Fitting a nanobody to a bacterial acyl-CoA-binding protein

The chosen site on this bacterial acyl-CoA-binding protein posed a problem of mixed chemistry. Valines and aromatic rings lay beside lysines and polar loops, so a binder had to cover greasy surface while accommodating the charges around it. None of these binders was made or assayed; all structures and binding effects were computed.

The target sequence: MSDLASLFQTAQDEVVKLNDAPDVQTKLKLYALFKQASEGDVSGDRPGAINFVAQAKYDAWAKLKGVSSDGAKQQYIDLVEELKRNDS

The starting nanobody: QVQLQESGGGLVQAGGSLRLSCAASGNIDSNSPIGWYRQAPGKERELVAGIISDESLKYADSVKGRFTISRDNAKNTVYLQMNSLKPEDTAVYYCAVYQDTRKDLLDFQPYWGQGTQVTVSS

Predicted starting complex, target first:
């Protein structure tokens, strides 16, 4: 596993151990970065309005269209490190 | 375990107002997405209004300008102010809270209340 891939996996393990849960916008950003890193650009149909949270997840992922997998991994890692610094 | 109880429903004449409340028991993250839904007889449940975050609100087109969703985190309560009510607003109204049921922060799952009846007479 490359250093970047190892750090990305470590960040995923650490984010679920935070004492203070991130706010919903930060959770959406984490979700979107994970999807971009793992699956690439947004795919599939935008969810219907009844599932407005799923729409928000889709839209957050769509904003990252064109970001490389490695770029998304690095952004994810940086965000988790920021959250760790601010964690109680 | 999160439990939700809606209140404030009832019978009201067209043009009237009602304020629905959804009281939550248990520990609800103040950042959880929340929504009000409704289901009229013979129809599918539809989103009425939702809060993704304090800065991101959604409304069904049929209620824009008439209904306002809000929350009071100190009281662990979500509200739906319904003004200028119409007979077509008659439905059972449900609140939902989207809570992370897994550690990984990627999974938002809804918890539903039992509903409160709103009836708007013409």

Residues are numbered sequentially along each chain, without an antibody numbering scheme. Every mutation was made in the binder, on the running best of the moment.

1. The first trial combined p.Pro33Tyr in CDR1 with p.Phe108Trp in CDR3. The proline had rested against target Val24 and Val53, and the phenylalanine against Lys27 and Val53. This variant was predicted to lose much of its affinity. No reliable pose emerged, perhaps because one or both positions were shaped closely around the original residue.

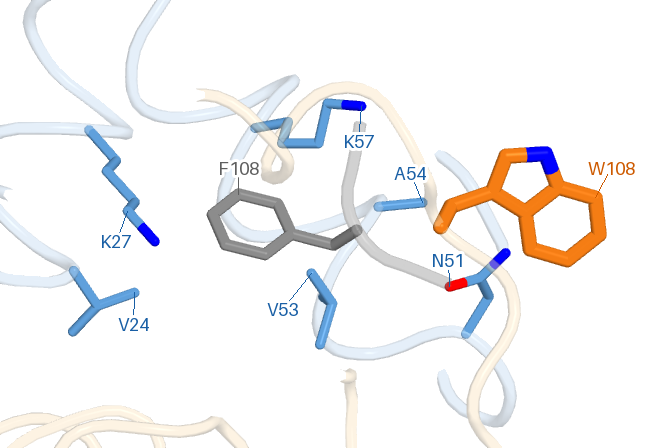
The p.Phe108Trp variant laid onto the earlier pose near target Val24, Lys27 and Val53, with the old side chain gray, the new one orange and target residues blue. These views use one predicted model apiece and draw its polar contacts as dashes; the description keeps to bonds found in a majority of the models.

2. Next came p.Ile52Val and p.Lys58Thr, both in CDR2. The isoleucine had packed against target Phe52, Val53 and Ala56, while the lysine hydrogen-bonded to Gln55 and lay near the like charge of Arg46. Predicted binding was preserved. Valine still reached Phe52 and Ala56, threonine only grazed Phe52, and binder Asp100 settled against target Lys27. Relief from repulsion may have offset the lost contacts. The running best stayed unchanged.

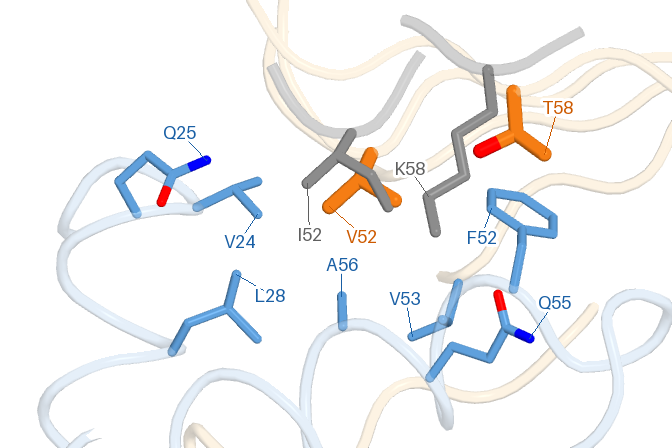
The p.Ile52Val and p.Lys58Thr mutations near target Phe52, Val53, Gln55 and Ala56.

3. This trial joined p.Gly35Leu in CDR1 with p.Tyr98Asp and p.Asp100Glu in CDR3. The glycine had skimmed target Phe52, the tyrosine had covered Phe52 and Val53, and the aspartate had brushed Lys27. The binder bearing them was predicted to stick far worse than the running best. Its placement was uncertain. Crowding at position 35 or a charge facing the hydrophobic patch could each have been responsible.

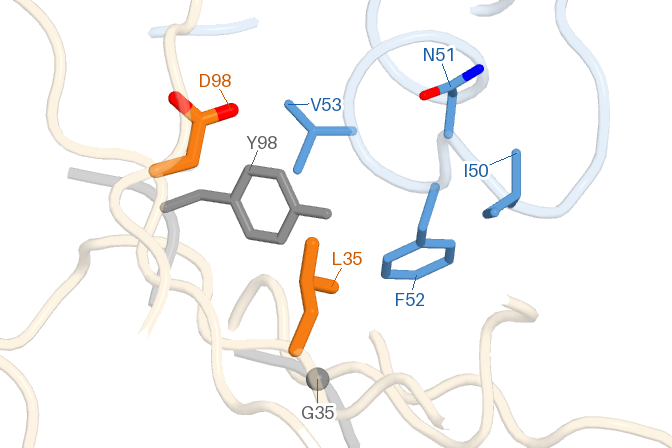
The p.Tyr98Asp and p.Gly35Leu mutations beside target Ile50, Phe52 and Val53.

4. In CDR3, p.Asp100Tyr accompanied p.Leu105Lys. The aspartate had only just reached target Lys27, whereas the leucine lay against Val15, Pro22 and Lys27. The predictions flagged this pair as probably looser than the running best. The new tyrosine packed against Lys27, but the new lysine found no lasting partner. Removing an acid and adding a base near Lys27 plausibly made the electrostatics less favorable.

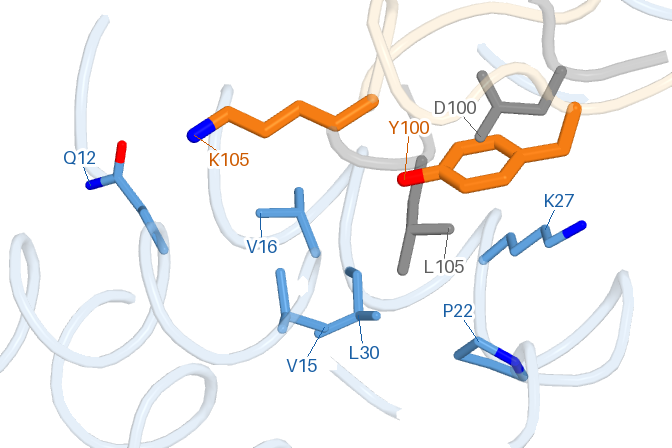
The p.Leu105Lys and p.Asp100Tyr mutations near target Val15, Pro22 and Lys27.

5. The mutations p.Ile52Trp and p.Tyr98Trp replaced residues that shared target Phe52 and Val53, with the isoleucine also touching Ala56. Introducing them was expected to lower binding. The variant could not be placed with confidence. Tryptophan offers ample hydrophobic surface, but the space around this patch may have been too tight for one or both indole rings.

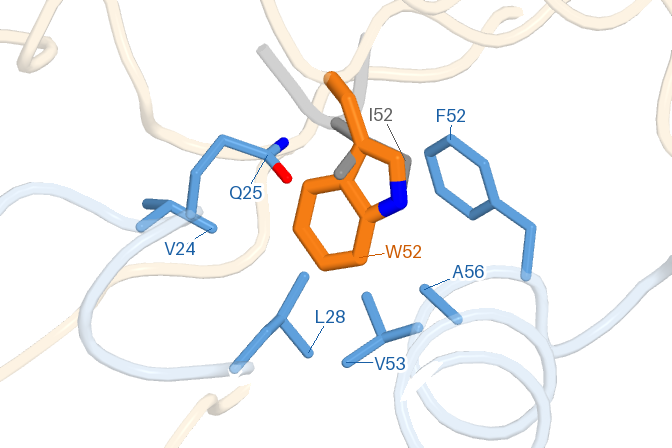
The p.Ile52Trp mutation among target Val24, Phe52, Val53 and Ala56.

6. In CDR1, p.Asp29Asn was paired with p.Gly35Asp. The aspartate had formed a salt bridge with target Lys27, and the glycine had sat at the edge of Phe52. With these mutations, the modelled binder gripped the target far worse. No dependable complex resulted. Asparagine cannot supply the charge for a salt bridge, but a side chain at position 35 might alone have explained the loss.

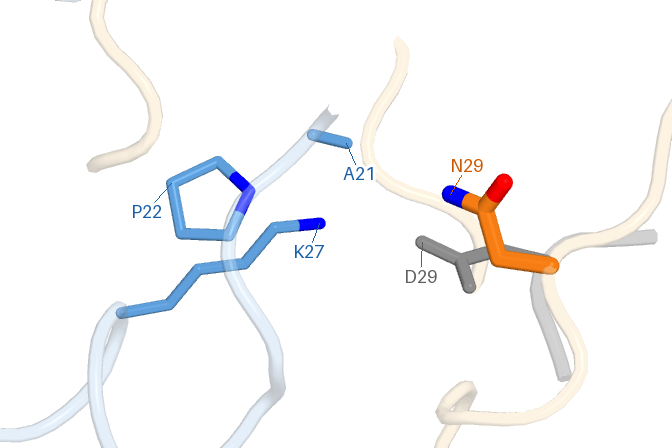
The p.Asp29Asn mutation near target Ala21, Pro22 and Lys27.

7. This trial brought together p.Ile34Leu in CDR1 with p.Ile51Thr and p.Ile52Leu in CDR2. Binder Ile34 and Ile51 had scarcely met target Phe52, while Ile52 packed against Phe52, Val53 and Ala56. The variant kept its predicted affinity. Positions 34 and 51 remained marginal, and Leu52 held the old contacts and added target Val24. Elsewhere, binder Pro33 reached Phe52, and Leu105 reached Leu28 and took over from Leu106 a backbone hydrogen bond to target Lys57. Position 52 apparently tolerated similar aliphatic shapes, but the mutations were not kept.

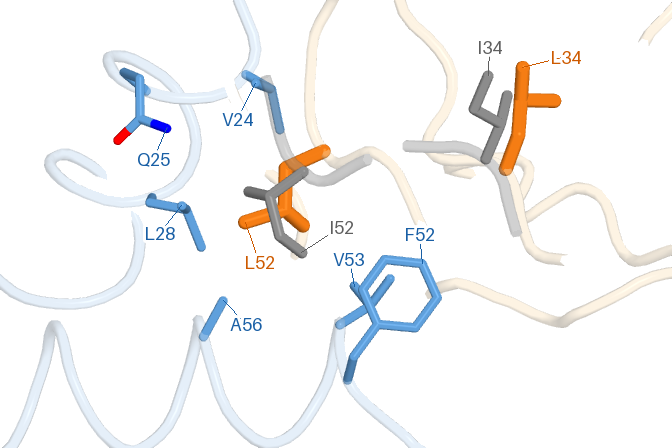
The p.Ile52Leu and p.Ile34Leu mutations near target Val24, Phe52, Val53 and Ala56.

8. Both p.Asn31Phe and p.Gly35Tyr put rings into CDR1. The asparagine had lightly touched target Asp23 and Val24, and the glycine Phe52. Computed binding was severely impaired. There was no trustworthy pose to inspect, although the result again fitted a shortage of room at position 35.

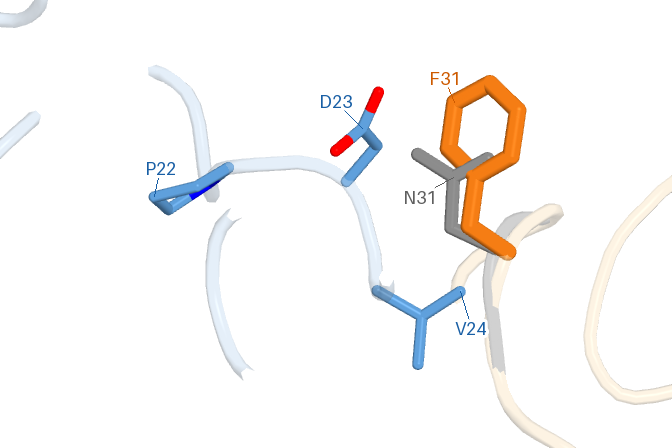
The p.Asn31Phe variant laid onto the earlier pose, beside target Pro22, Asp23 and Val24.

9. A lone mutation, p.Asp104Asn, neutralized a CDR3 residue that had grazed target Val16. The binder bearing it was predicted to stick about as well as the running best. Asparagine made the same faint contact, suggesting that the charge mattered little in this version of the loop. Aspartate was retained.

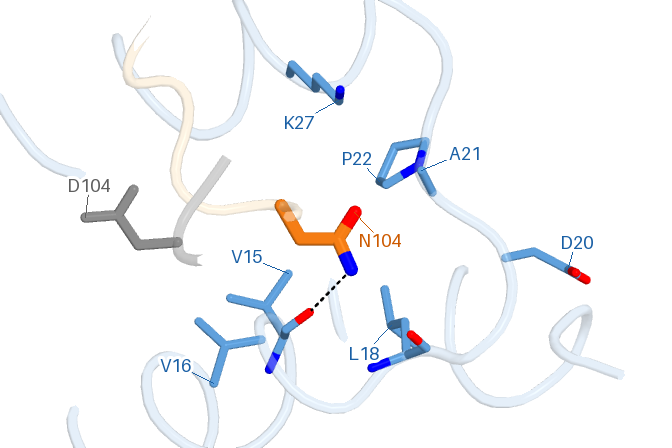
The p.Asp104Asn mutation near target Val15, Val16 and Lys27, with the old binder laid onto the new pose.

10. Another single mutation, p.Gly35Trp, put the largest side chain where glycine had just reached target Phe52. It was flagged as probably far looser than the running best. No convincing pose was found, and here the loss belonged to position 35 alone. Glycine probably left room that Phe52, or the binder's own fold, required.

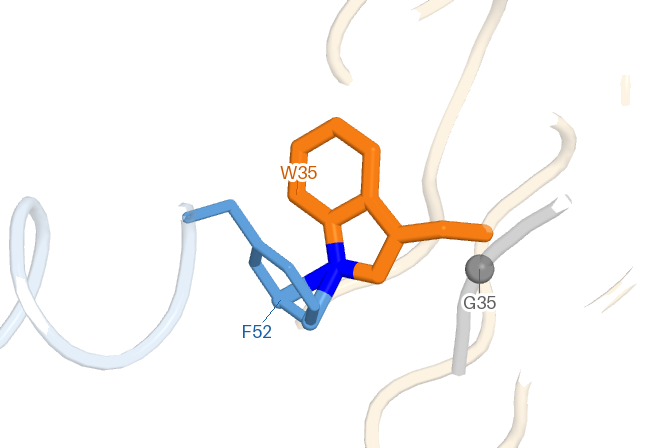
The p.Gly35Trp mutation beside target Phe52.

11. This trial combined p.Ile52Phe, p.Tyr98Asp and p.Asp104Tyr. The isoleucine and tyrosine had both covered target Phe52 and Val53, and the aspartate had brushed Val16. Introducing the three was expected to lower binding sharply. The pose was unresolved. Swapping a ring for a carboxylate at the hydrophobic patch was a plausible cause, though either new aromatic residue could have contributed.

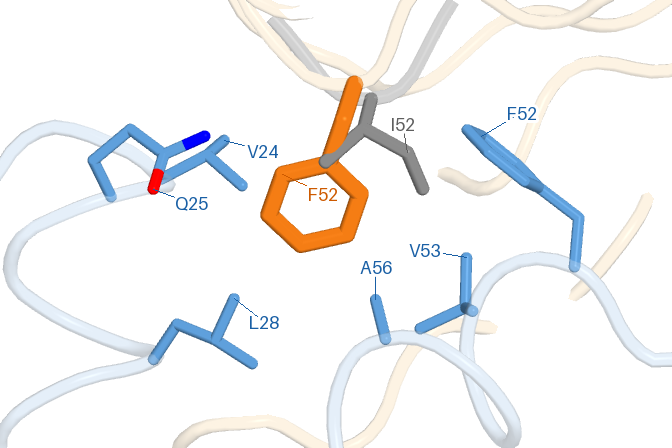
The p.Ile52Phe mutation among target Val24, Phe52, Val53 and Ala56.

12. In CDR1, p.Asn31Asp came with p.Ile34Met. The asparagine had made glancing contact with target Asp23 and Val24, and the isoleucine with Phe52. With this pair, the modelled binder gripped the target better. Asp31 packed against Val24 and hydrogen-bonded to its backbone, while Met34 stayed peripheral. A carboxylate is a good acceptor for a backbone NH, which may explain the gain, although neither mutation was tried alone. Both entered the running best.

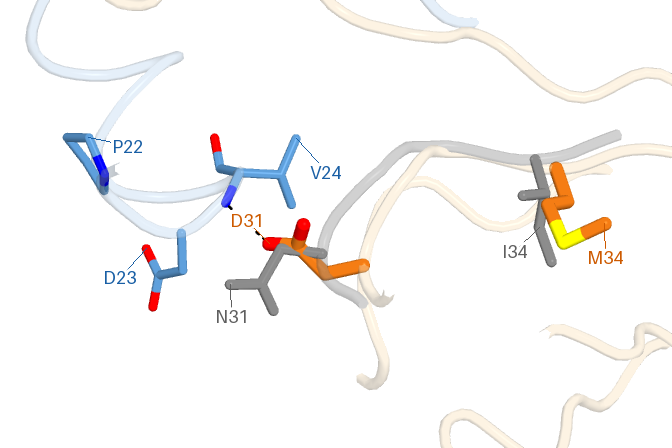
The p.Asn31Asp and p.Ile34Met mutations, with target Pro22, Asp23 and Val24.

13. The mutations p.Gly35Ser and p.Ile52Ser placed small polar side chains where glycine had bordered target Phe52 and isoleucine had covered the patch around it. This variant was predicted to suffer a large loss of affinity. It lacked a credible pose. Serine may have been too much side chain at position 35, too little hydrophobic surface at position 52, or both.

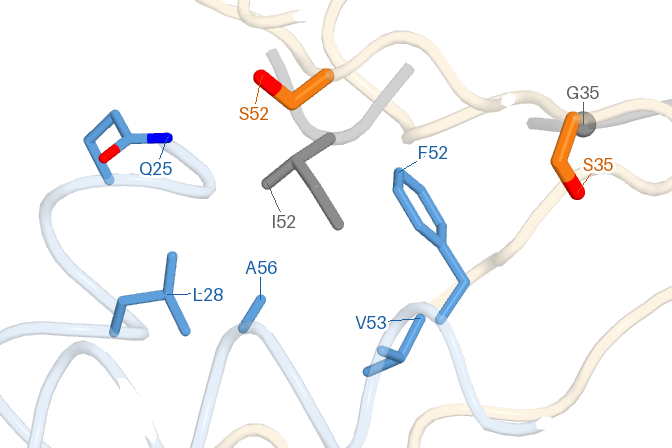
The p.Ile52Ser and p.Gly35Ser mutations near target Phe52, Val53 and Ala56.

14. Next, p.Pro33Ala was paired with p.Tyr98Asn. The proline had lain against target Val24 and Val53, and the tyrosine against Phe52 and Val53. Predicted binding was heavily impaired. The complex could not be modelled reliably. Since both larger and smaller replacements at these positions had appeared in weaker designs, the original rings may have provided a particular fit.

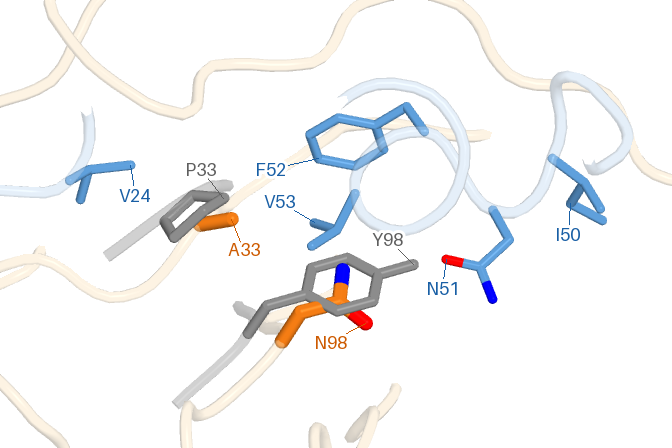
The p.Tyr98Asn and p.Pro33Ala mutations near target Val24, Phe52 and Val53.

15. This trial joined p.Lys58Arg, p.Asp104Asn and p.Leu105Gly. The lysine had hydrogen-bonded to target Gln55 near Arg46, and in the current pose the aspartate lay against Val15 and the leucine against Phe34. The binder bearing all three was predicted to stick better than the running best. Arg58 packed against target Phe52, Asn104 skimmed the surface from Val15 to Tyr31, and Gly105 brushed Lys27, Tyr31 and Lys57. Binder Phe108 gained contact with Val24 and Lys27. Arginine's flat guanidinium suits an aromatic ring, and glycine may have let CDR3 reseat, but their contributions were not separated. All three were carried forward.

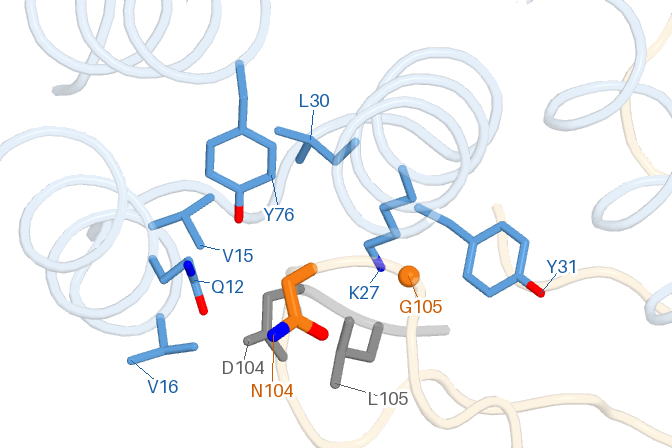
The p.Asp104Asn and p.Leu105Gly mutations near target Val15, Val16, Lys27 and Tyr31.

16. The reversion p.Asn104Asp replaced an asparagine that had only light contact with target Val15, Val16, Lys27, Leu30 and Tyr31. It was flagged as probably tighter than the running best. Asp104 packed against target Val16, as did binder Arg102. Those contacts did not explain why a charge helped, and the contrast with trial 9 suggested that the effect depended on the surrounding residues. The mutation was kept.

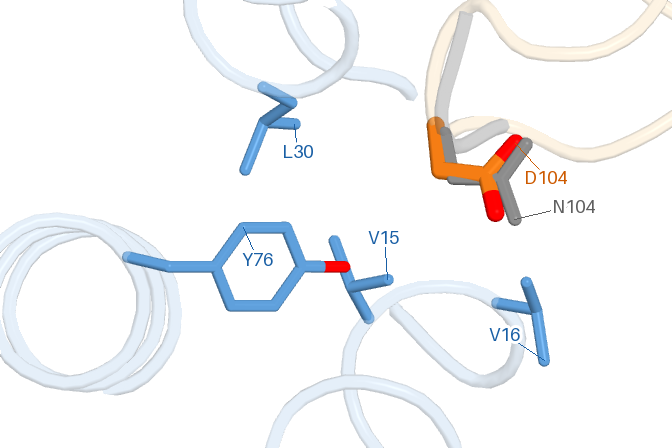
The p.Asn104Asp mutation near target Val15, Val16, Leu30 and Tyr76.

That design was the best overall, carrying p.Asn31Asp, p.Ile34Met, p.Lys58Arg and p.Leu105Gly. It was predicted to bind far better than the starting nanobody, with a confidently modelled interface.

The final sequence: QVQLQESGGGLVQAGGSLRLSCAASGNIDSDSPMGWYRQAPGKERELVAGIISDESLRYADSVKGRFTISRDNAKNTVYLQMNSLKPEDTAVYYCAVYQDTRKDGLDFQPYWGQGTQVTVSS

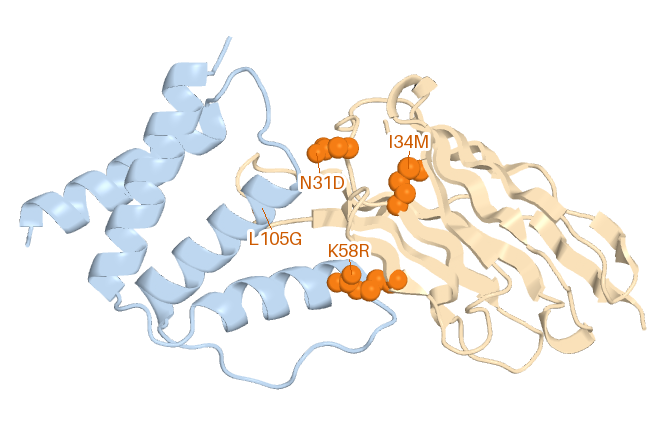
The whole final complex, with the target pale blue, the binder pale orange and side chains that differ from the start as orange spheres.

The predictions favored close-fitting, largely hydrophobic cover for target Phe52 and Val53. Binder Pro33, Ile52 and Tyr98 supplied it, supported at Phe52 by Arg58 and the framework residues Tyr37 and Leu47, and at Val53 by Phe108. Position 52 accepted the aliphatic side chains valine and leucine, and position 35 fared best as glycine.

Around that core, the predictions favored acids and backbone hydrogen bonds. Binder Asp29 and Asp100 formed salt bridges with target Lys27, Asp31 bonded to the backbone of Val24, and Asp104 sat against Val16. The backbone of binder Gly105 and Leu106 bonded to target Lys57, while the Leu106 side chain covered Tyr31 and Phe34.

The clearest thing to avoid was bulk at position 35. On the less certain evidence of combined mutations, the predictions also disfavored aromatic or polar residues at 52, replacing Pro33 or Tyr98, and shifting the binder's charge toward positive near target Lys27.